Helical minibinder replacements against Pararhizobium TsaB

The target was TsaB from an unclassified Pararhizobium, a subunit of the complex that adds a threonylcarbamoyl group to adenosine 37 of tRNA.

Target sequence: MIQLSIDTCNSLCAVALSRWQNDRLQLLAQDTRDLGRGHAEVLIGQIARLLADSGLRAADLQRIAVTTGPGSFTGQRVGLAAARVLSASLNIEAVGVGVLDALVRQAAGKNPSARTFCAICDARRDAAYVKAVDRDGAVRIEASLIQISDLTARIDALPHPLCLIGSGVSLIEAATELAQSPGRQCLDTAFPDIATIAELGHTMNAADNPARPLYLRGADAKPQSAKHVLRPVATAHHEVSL

Starting binder, 70 residues: MSFLERIDKLYREVIEIIQRVDKEIDKAMKESSDDDEVEEKEKEIEKNIEKLMKQLQKLIKKIKKDFEED

Predicted complex (target, then binder):
């Protein structure tokens, strides 16, 4: 199954072509550009070049994965609009991938000994979008918007060893005048890799994960289960029995 | 016009609307100290964008069927 993956939620404009084979991501091609702005003008041309350089046509695509946020208002919707237009035109499914979930997955890959993974995205106005998940898939902080001043105590209360990731990590460090704590690692990764997004996109159910903006503003946002986010790649040869 | 060029044209029409709305939200945030008022406006806008996207997807499927004579 050939998948196109798209992330335009933040300053990066990232695309990838991939297959899921033998319970592993086979990355065929990728292109990530740090545009800041102008994602809309570049994205379709970027996809066209990626397909051409890989010897593929748009008609060869069988699935689209696209990030749903959090991110800038326009940035989130650039990728989502492209994915939904392509999905309708090619008659293929599109799956939504949360940025916080992709960051958690990436942290778990980089620091597998950690007990808890906490993704933090800068939301401006001294707030952050946050999700924290234990290695076993238990959600400790549901995906939500939290003031930085409230978040520092909640992070300190998480089970250790703790791994922090995302664009908001520097805000926590600044707010606490952070001293290194035993068992706390801060990753220098602001945005998820397109390969991690592609991996989640291949393994997620599109019916349960629509290509629509993630709604984290408001008291009643309902997070998804995190067990699929932390599933080991080596066990993907079998159906996940849970 | 190639397939991806047609996609680019359709999608950019929608993006122009989204960019205009983004500027209006940004202006409202700068002029208002009431975050709840801005958030309520954003939720209403999200509903309208979703309706637009669903209508566009339906239209694309109809147009594709009508123009497959090339």
């Amino acid at each position: 199954m050939i998948q196109l993956s798209i992330d335009t939620c933040n300053s990066l404009c990232a695309v990838a072509l991939s297959r899921w084979q033998n319970d592993r991501l086979q990355l065929l091609a990728q292109d990530t550009r740090d545009l800041g702005r102008g994602h809309a003008e570049v994205l379709i041309g970027q996809i066209a070049r990626l397909l051409a350089d890989s010897g593929l046509r748009a008609a060869d695509l069988q699935r689209i994965a696209v990030t749903t946020g959090p991110g800038s208002f326009t940035g989130q919707r650039v990728g989502l609009a492209a994915a939904r237009v392509l999905s309708a035109s090619l008659n293929i499914e599109a799956v939504g991938v949360g940025v916080l979930d992709a960051l958690v997955r990436q942290a778990a890959g980089k620091n597998p000994s950690a007990r808890t993974f906490c993704a933090i995205c800068d939301a401006r106005r001294d707030a952050a979008y946050v999700k924290a998940v234990d290695r076993d898939g238990a959600v400790r902080i549901e995906a939500s918007l939290i003031q930085i001043s409230d978040l520092t105590a909640r992070i300190d209360a998480l089970p250790h060893p703790l791994c922090l990731i995302g664009s908001g990590v520097s805000l926590i460090e600044a707010a606490t005048e952070l001293a290194q704590s035993p068992g706390r690692q801060c990753l220098d990764t602001a945005f998820p890799d397109i390969a991690t997004i592609a991996e989640l996109g291949h393994t997620m159910n599109a019916a349960d994960n629509p290509a629509r903006p993630l709604y984290l503003r408001g008291a009643d946002a309902k997070p998804q289960s995190a067990k699929h986010v932390l599933r080991p790649v080596a066990t993907a040869h079998h159906e996940v029995s849970l | 016009m190639s397939f991806l060029e047609r996609i680019d044209k359709l999608y950019r029409e929608v993006i122009e609307i989204i960019q205009r709305v983004d500027k209006e939200i940004d202006k409202a945030m700068k002029e208002s100290s009431d975050d709840d008022e801005v958030e309520e406006k954003e939720k209403e806008i999200e509903k309208n964008i979703e309706k637009l996207m669903k209508q566009l997807q339906k239209l694309i499927k109809k147009i594709k069927k009508d123009f497959e004579e090339d």

The site combined a largely nonpolar helical surface, including target I44, F73, V78, V85 and L86, with a charged flank bearing R77, R84 and loop residues R212 and R217. The binder laid two helices across it. Nothing was tested at the bench, so all structures and binding outcomes here are a model's predictions.

Mutant 1. R12->D made the binder far less likely to bind, by the model. In the first helix, R12 had rested against target E41; with aspartate, no reliable pose emerged. Placing an acid beside that glutamate probably caused repulsion. The starting design remained the current lead.

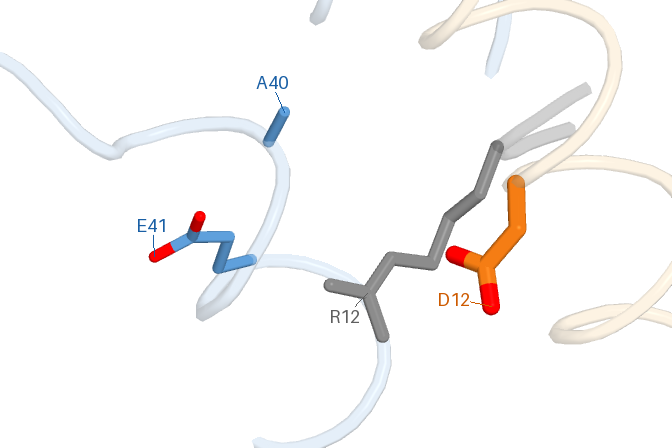
R12->D beside target A40 and E41, with the old side chain gray, the new one orange and target residues blue. These views use one predicted model apiece and draw its polar contacts as dashes; the text goes by what most predictions agree on, which may be fewer bonds.

Mutant 2. With V21->H, the model judged binding more likely. Histidine lay against target F73, as valine had, and binder I45 also reached that ring. A flat imidazole may have suited the aromatic surface better. This became the current lead.

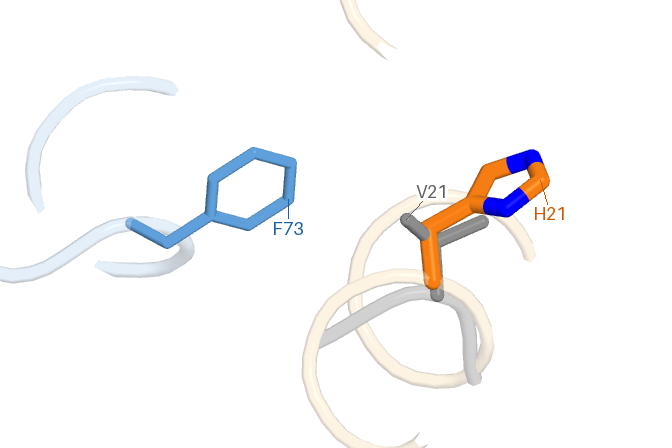
V21->H with target F73.

Mutant 3. F3->M left the predicted chance of binding about the same. Near the binder's N terminus, phenylalanine had touched target A58, S89 and L90, whereas methionine kept only L90. New contacts from binder I7, L10 and I18 may have compensated. F3 was retained.

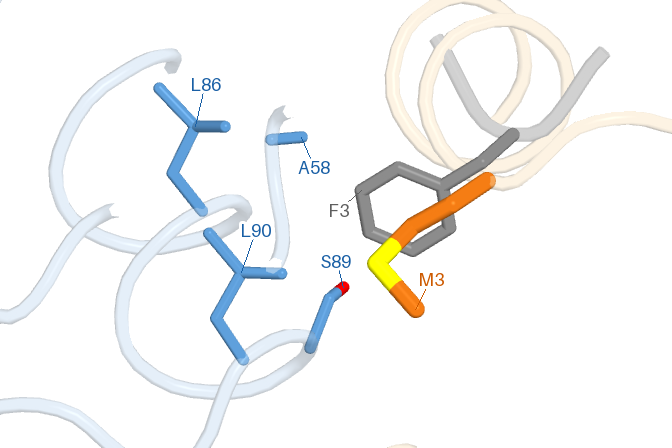
F3->M among target A58, L86, S89 and L90.

Mutant 4. K64->R, late in the second helix, was more likely to bind, by the model. Lysine had hydrogen-bonded to the backbone of target S89; arginine bonded to the backbone of A88 instead and leaned on N91. Its longer reach and additional donors plausibly suited the carbonyls at the end of that target helix. R64 joined the current lead.

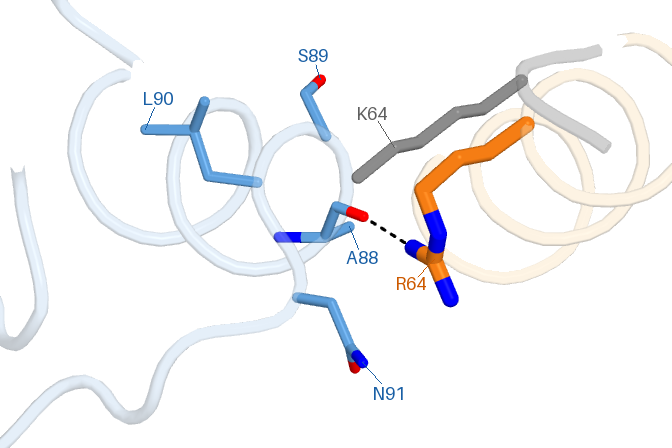
R64 replacing K64 near target A88, S89, L90 and N91.

Mutant 5. For I7->V/D8->A/Y11->H, the modelled likelihood of binding hardly moved. V7 exchanged target V85 for I44 while keeping L86, and A8 touched I44 as aspartate had. H11 stayed in the tyrosine's pocket but hydrogen-bonded to the backbone of target V78 rather than A40. Binder L10, V14 and I18 gained contacts while R12 lost target E41, so the changes may have offset each other. The set was not kept.

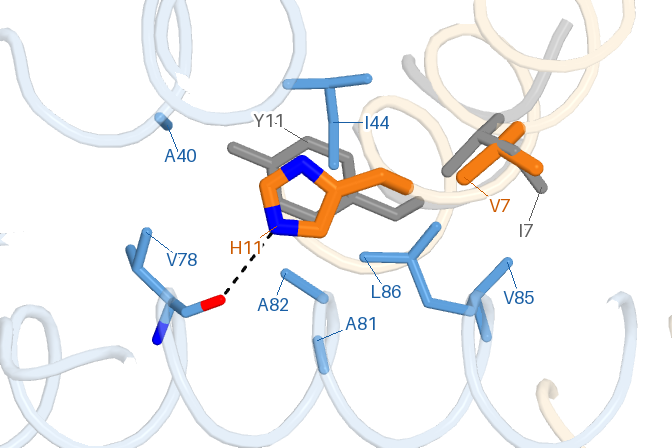
Y11->H and I7->V against target A40, I44, V78, A81, A82, V85 and L86.

Mutant 6. The model rated L10->E far less likely to bind. Leucine had only grazed target V85, and glutamate made no lasting contact. However, binder F3 lost target A58 and L90, and binder I7 lost L86. A charge at the edge of this nonpolar patch may have unsettled the first helix. L10 stayed.

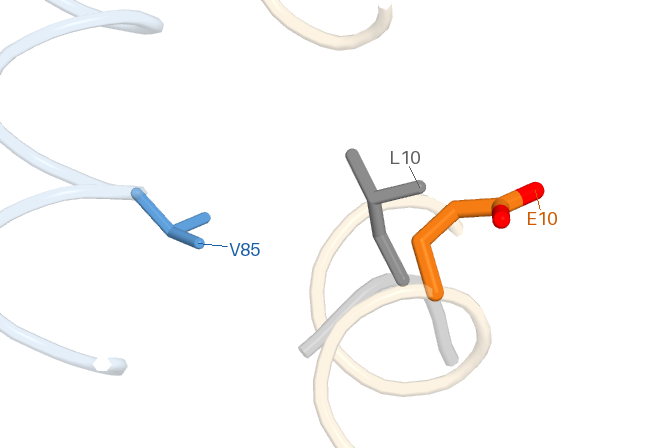
L10->E near target V85.

Mutant 7. I7->Y/Y11->V/R64->H lowered the predicted likelihood of binding. Y7 added target I44 and A82 to the isoleucine's contacts and hydrogen-bonded to the A82 backbone. V11 gave up target A40, V78, A81 and the tyrosine's hydrogen bond, while H64 lost A88 and N91 and just brushed S89. Those losses may have outweighed the gains, though no replacement could be blamed individually. The current lead stood.

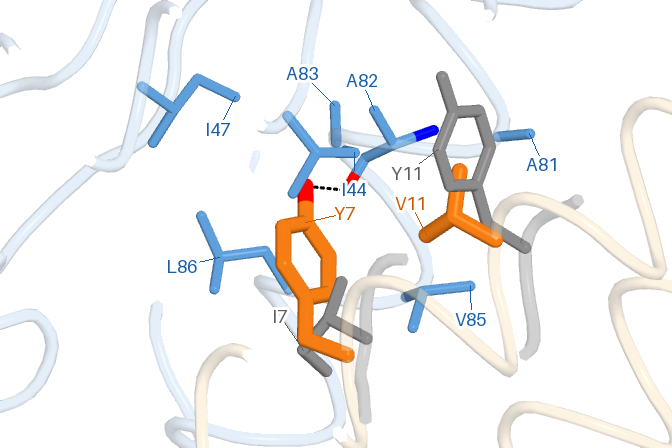
Y11->V and I7->Y with target I44, I47, A81, A82, A83, V85 and L86.

Mutant 8. Y11->H/D22->K/I60->L yielded a binder more likely to bind, by the model. H11 kept the tyrosine's packing against target A40, I44, V78, A81 and A82, moving its backbone hydrogen bond from A40 to V78. K22 stayed on target F73 but lost the aspartate's bond to T74, and L60 held V85 and A88 without S89. Binder F3, I7 and L10 gained target L86, I44 and V85, respectively, suggesting a closer seating of the first helix. H11 had also appeared in the neutral mutant 5, so the credit belonged to the combination. All three entered the current lead.

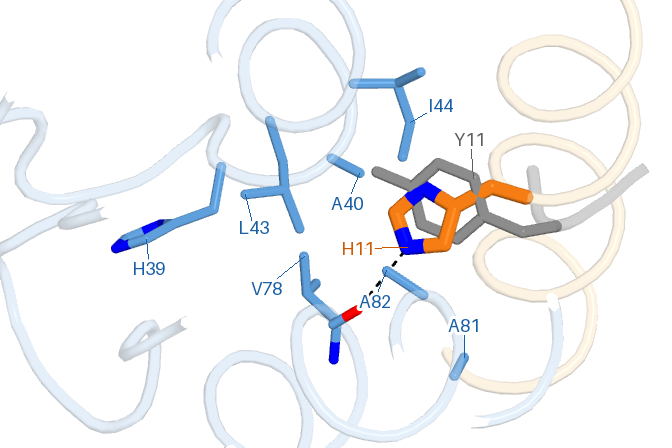
Y11->H among target H39, A40, L43, I44, V78, A81 and A82.

Mutant 9. Binding became less likely, by the model, with I7->V/R20->Q/M53->D. The pose shifted, and V7 lost target V85. Neither arginine nor glutamine at binder position 20 held a contact. In the second helix, M53 had lain against target A81 and R84, but aspartate engaged neither, despite the arginine's opposite charge. Losing that nonpolar packing was a plausible cause, though it was not tested alone. The replacements were dropped.

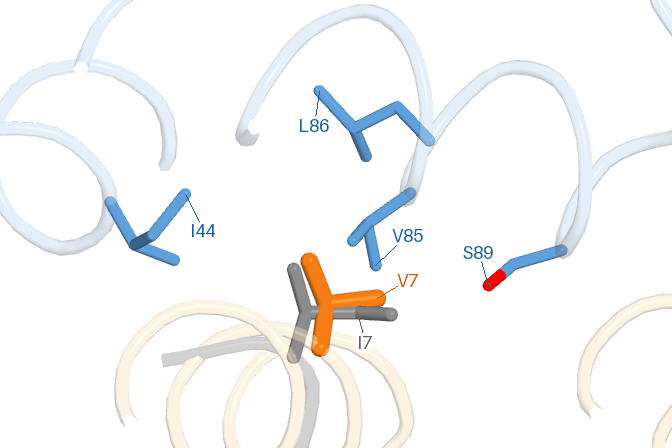
I7->V near target I44, V85, L86 and S89.

Mutant 10. I7->V alone made no real difference to predicted binding. Valine preserved the isoleucine's contacts with target I44, V85 and L86, so the smaller branched side chain apparently sufficed. This pointed to the other replacements in mutant 9 as the source of its decline. The current lead kept I7.

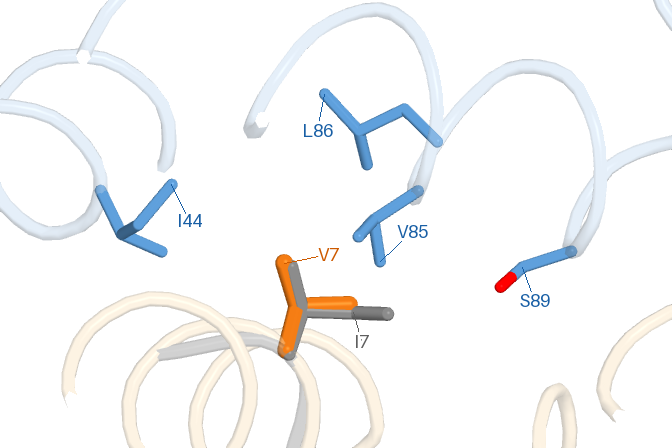
V7 in place of I7, facing target I44, V85, L86 and S89.

Mutant 11. Q57->D was less likely to bind, by the model. In the second helix, glutamine had hydrogen-bonded to both the backbone and side chain of target R84, while resting on R84 and A88. The shorter aspartate made only a salt bridge to R84, apparently a poor exchange, and binder F3 also lost target L86. Q57 was retained.

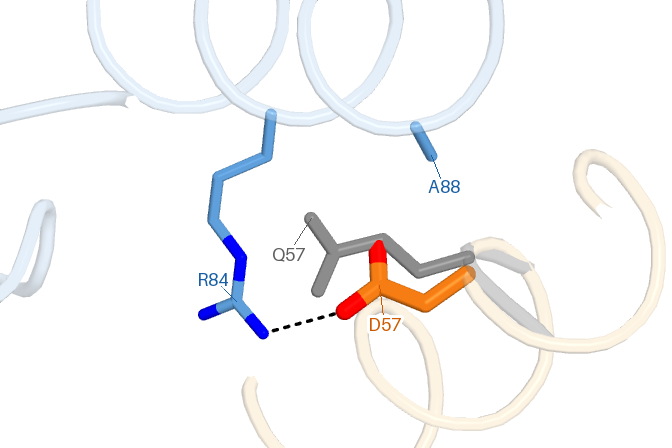
Q57->D with target R84 and A88.

Mutant 12. The model also gave Q57->R a lower chance of binding. Arginine held none of the glutamine's contacts and may have been repelled by target R84. Binder F3, I7 and L10 each lost a contact too. With both charges disfavored, the glutamine's length and neutral amide seemed to matter, and it stayed.

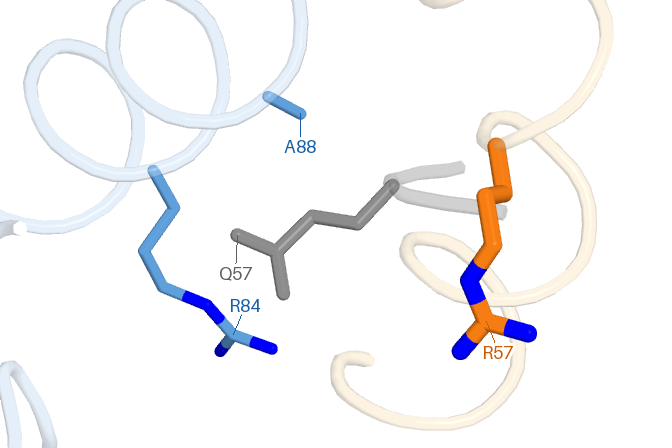
Q57->R beside target R84 and A88.

Mutant 13. F3->L/L4->M/Q57->D came out far less likely to bind in the prediction. L3 merely skimmed target L90, giving up A58, L86 and S89. M4 kept target A48 and A58 and added L86, while D57 again had only its salt bridge to R84. The fall exceeded that of Q57->D alone, suggesting an added cost from the N-terminal pair, although methionine had been tolerated at position 3. None was adopted.

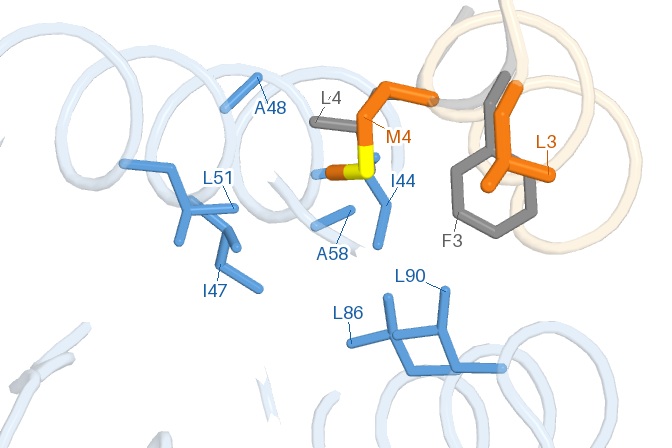
L4->M and F3->L among target I44, I47, A48, L51, A58, L86 and L90.

Mutant 14. I7->V/Q19->R/D26->Q was about as likely to bind as the current lead, by the model. V7 kept the isoleucine's partners, and binder position 26 remained off the target. Q19 had scarcely reached target T74, whereas R19 formed a salt bridge with E41. That new pairing brought no evident net benefit, and the set was left behind.

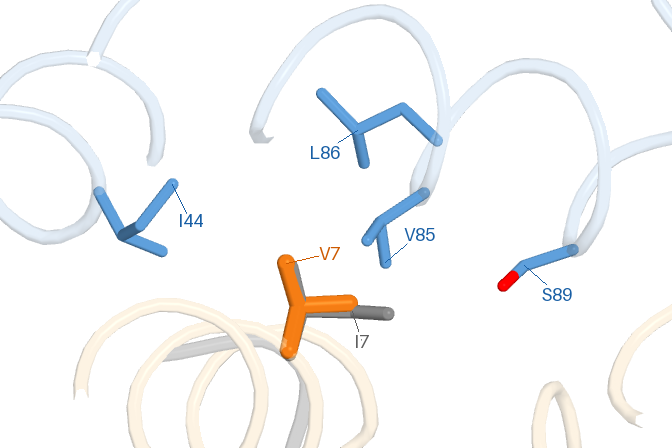
I7->V alongside target I44, V85, L86 and S89.

Mutant 15. L4->E/L10->M/E46->R sharply reduced the modelled likelihood of binding. No dependable pose was found. L4 had touched target A48 and A58, L10 had touched V85, and E46 had paired with R77 while resting on Y215. An acid on the nonpolar patch and an arginine facing target R77 were both plausible liabilities, but their effects could not be separated. The current lead was unchanged.

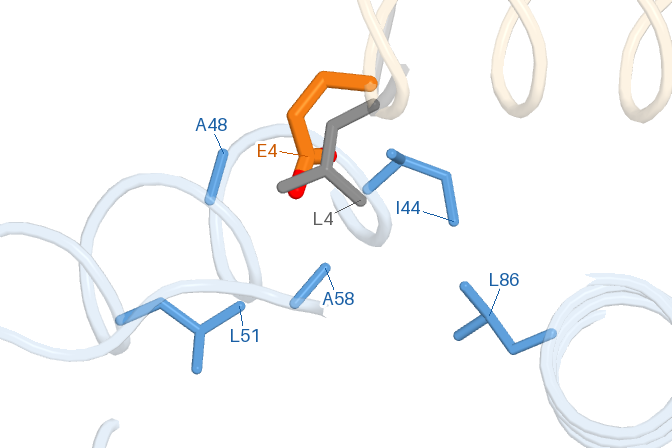
L4->E, laid onto the earlier design's pose, with target I44, A48, L51, A58 and L86.

Mutant 16. After I63->H, the model saw binding as neither more nor less likely. Neither side chain at this second-helix position held a target contact, which probably explained the tolerance. I63 was kept.

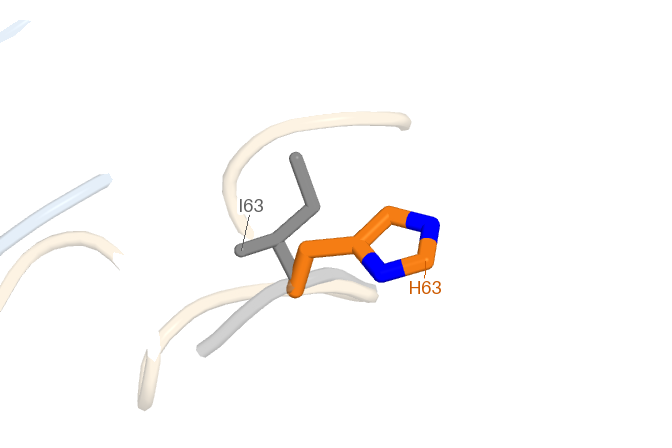
I63->H, with no target residue close enough to be drawn.

The best design was mutant 8, carrying Y11->H/V21->H/D22->K/I60->L/K64->R. By the model, it was far more likely to bind than the starting design, and its interface was confidently predicted.

Final binder: MSFLERIDKLHREVIEIIQRHKKEIDKAMKESSDDDEVEEKEKEIEKNIEKLMKQLQKLLKKIRKDFEED

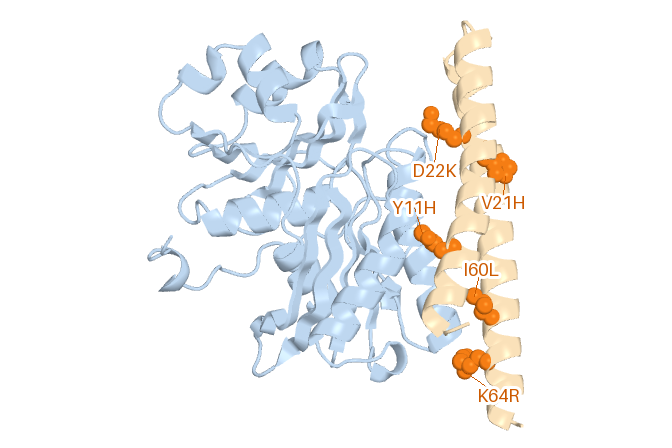
The final complex, with the target pale blue, the binder pale orange and side chains differing from the start as orange spheres.

Overall, the predictions favored nonpolar binder residues at 3, 4, 7 and 10 over the target patch formed by I44, A48, A58, V85, L86 and L90, with valine as acceptable as isoleucine at 7. Binder position 11 suited a ring able to hydrogen-bond to the backbone near target A40 or V78. Binder I18, K22, I25 and I49 covered target F73, and histidine was preferred to valine at 21, although its own contact did not persist in the final interface.

On the second helix, the favored design placed M53 and L60 along target A81 to A88, a neutral Q57 at target R84, and R64 at the target A88 backbone. Binder E42, E46 and E50 paired with the target's arginines, and binder K43 with target D220, though none of these was varied alone. The predictions argued against an acid at binder position 10 or 12 and against either aspartate or arginine at 57. Less certainly, because they came with other replacements, they also disfavored acids at 4 and 53, valine at 11, arginine at 46 and histidine at 64.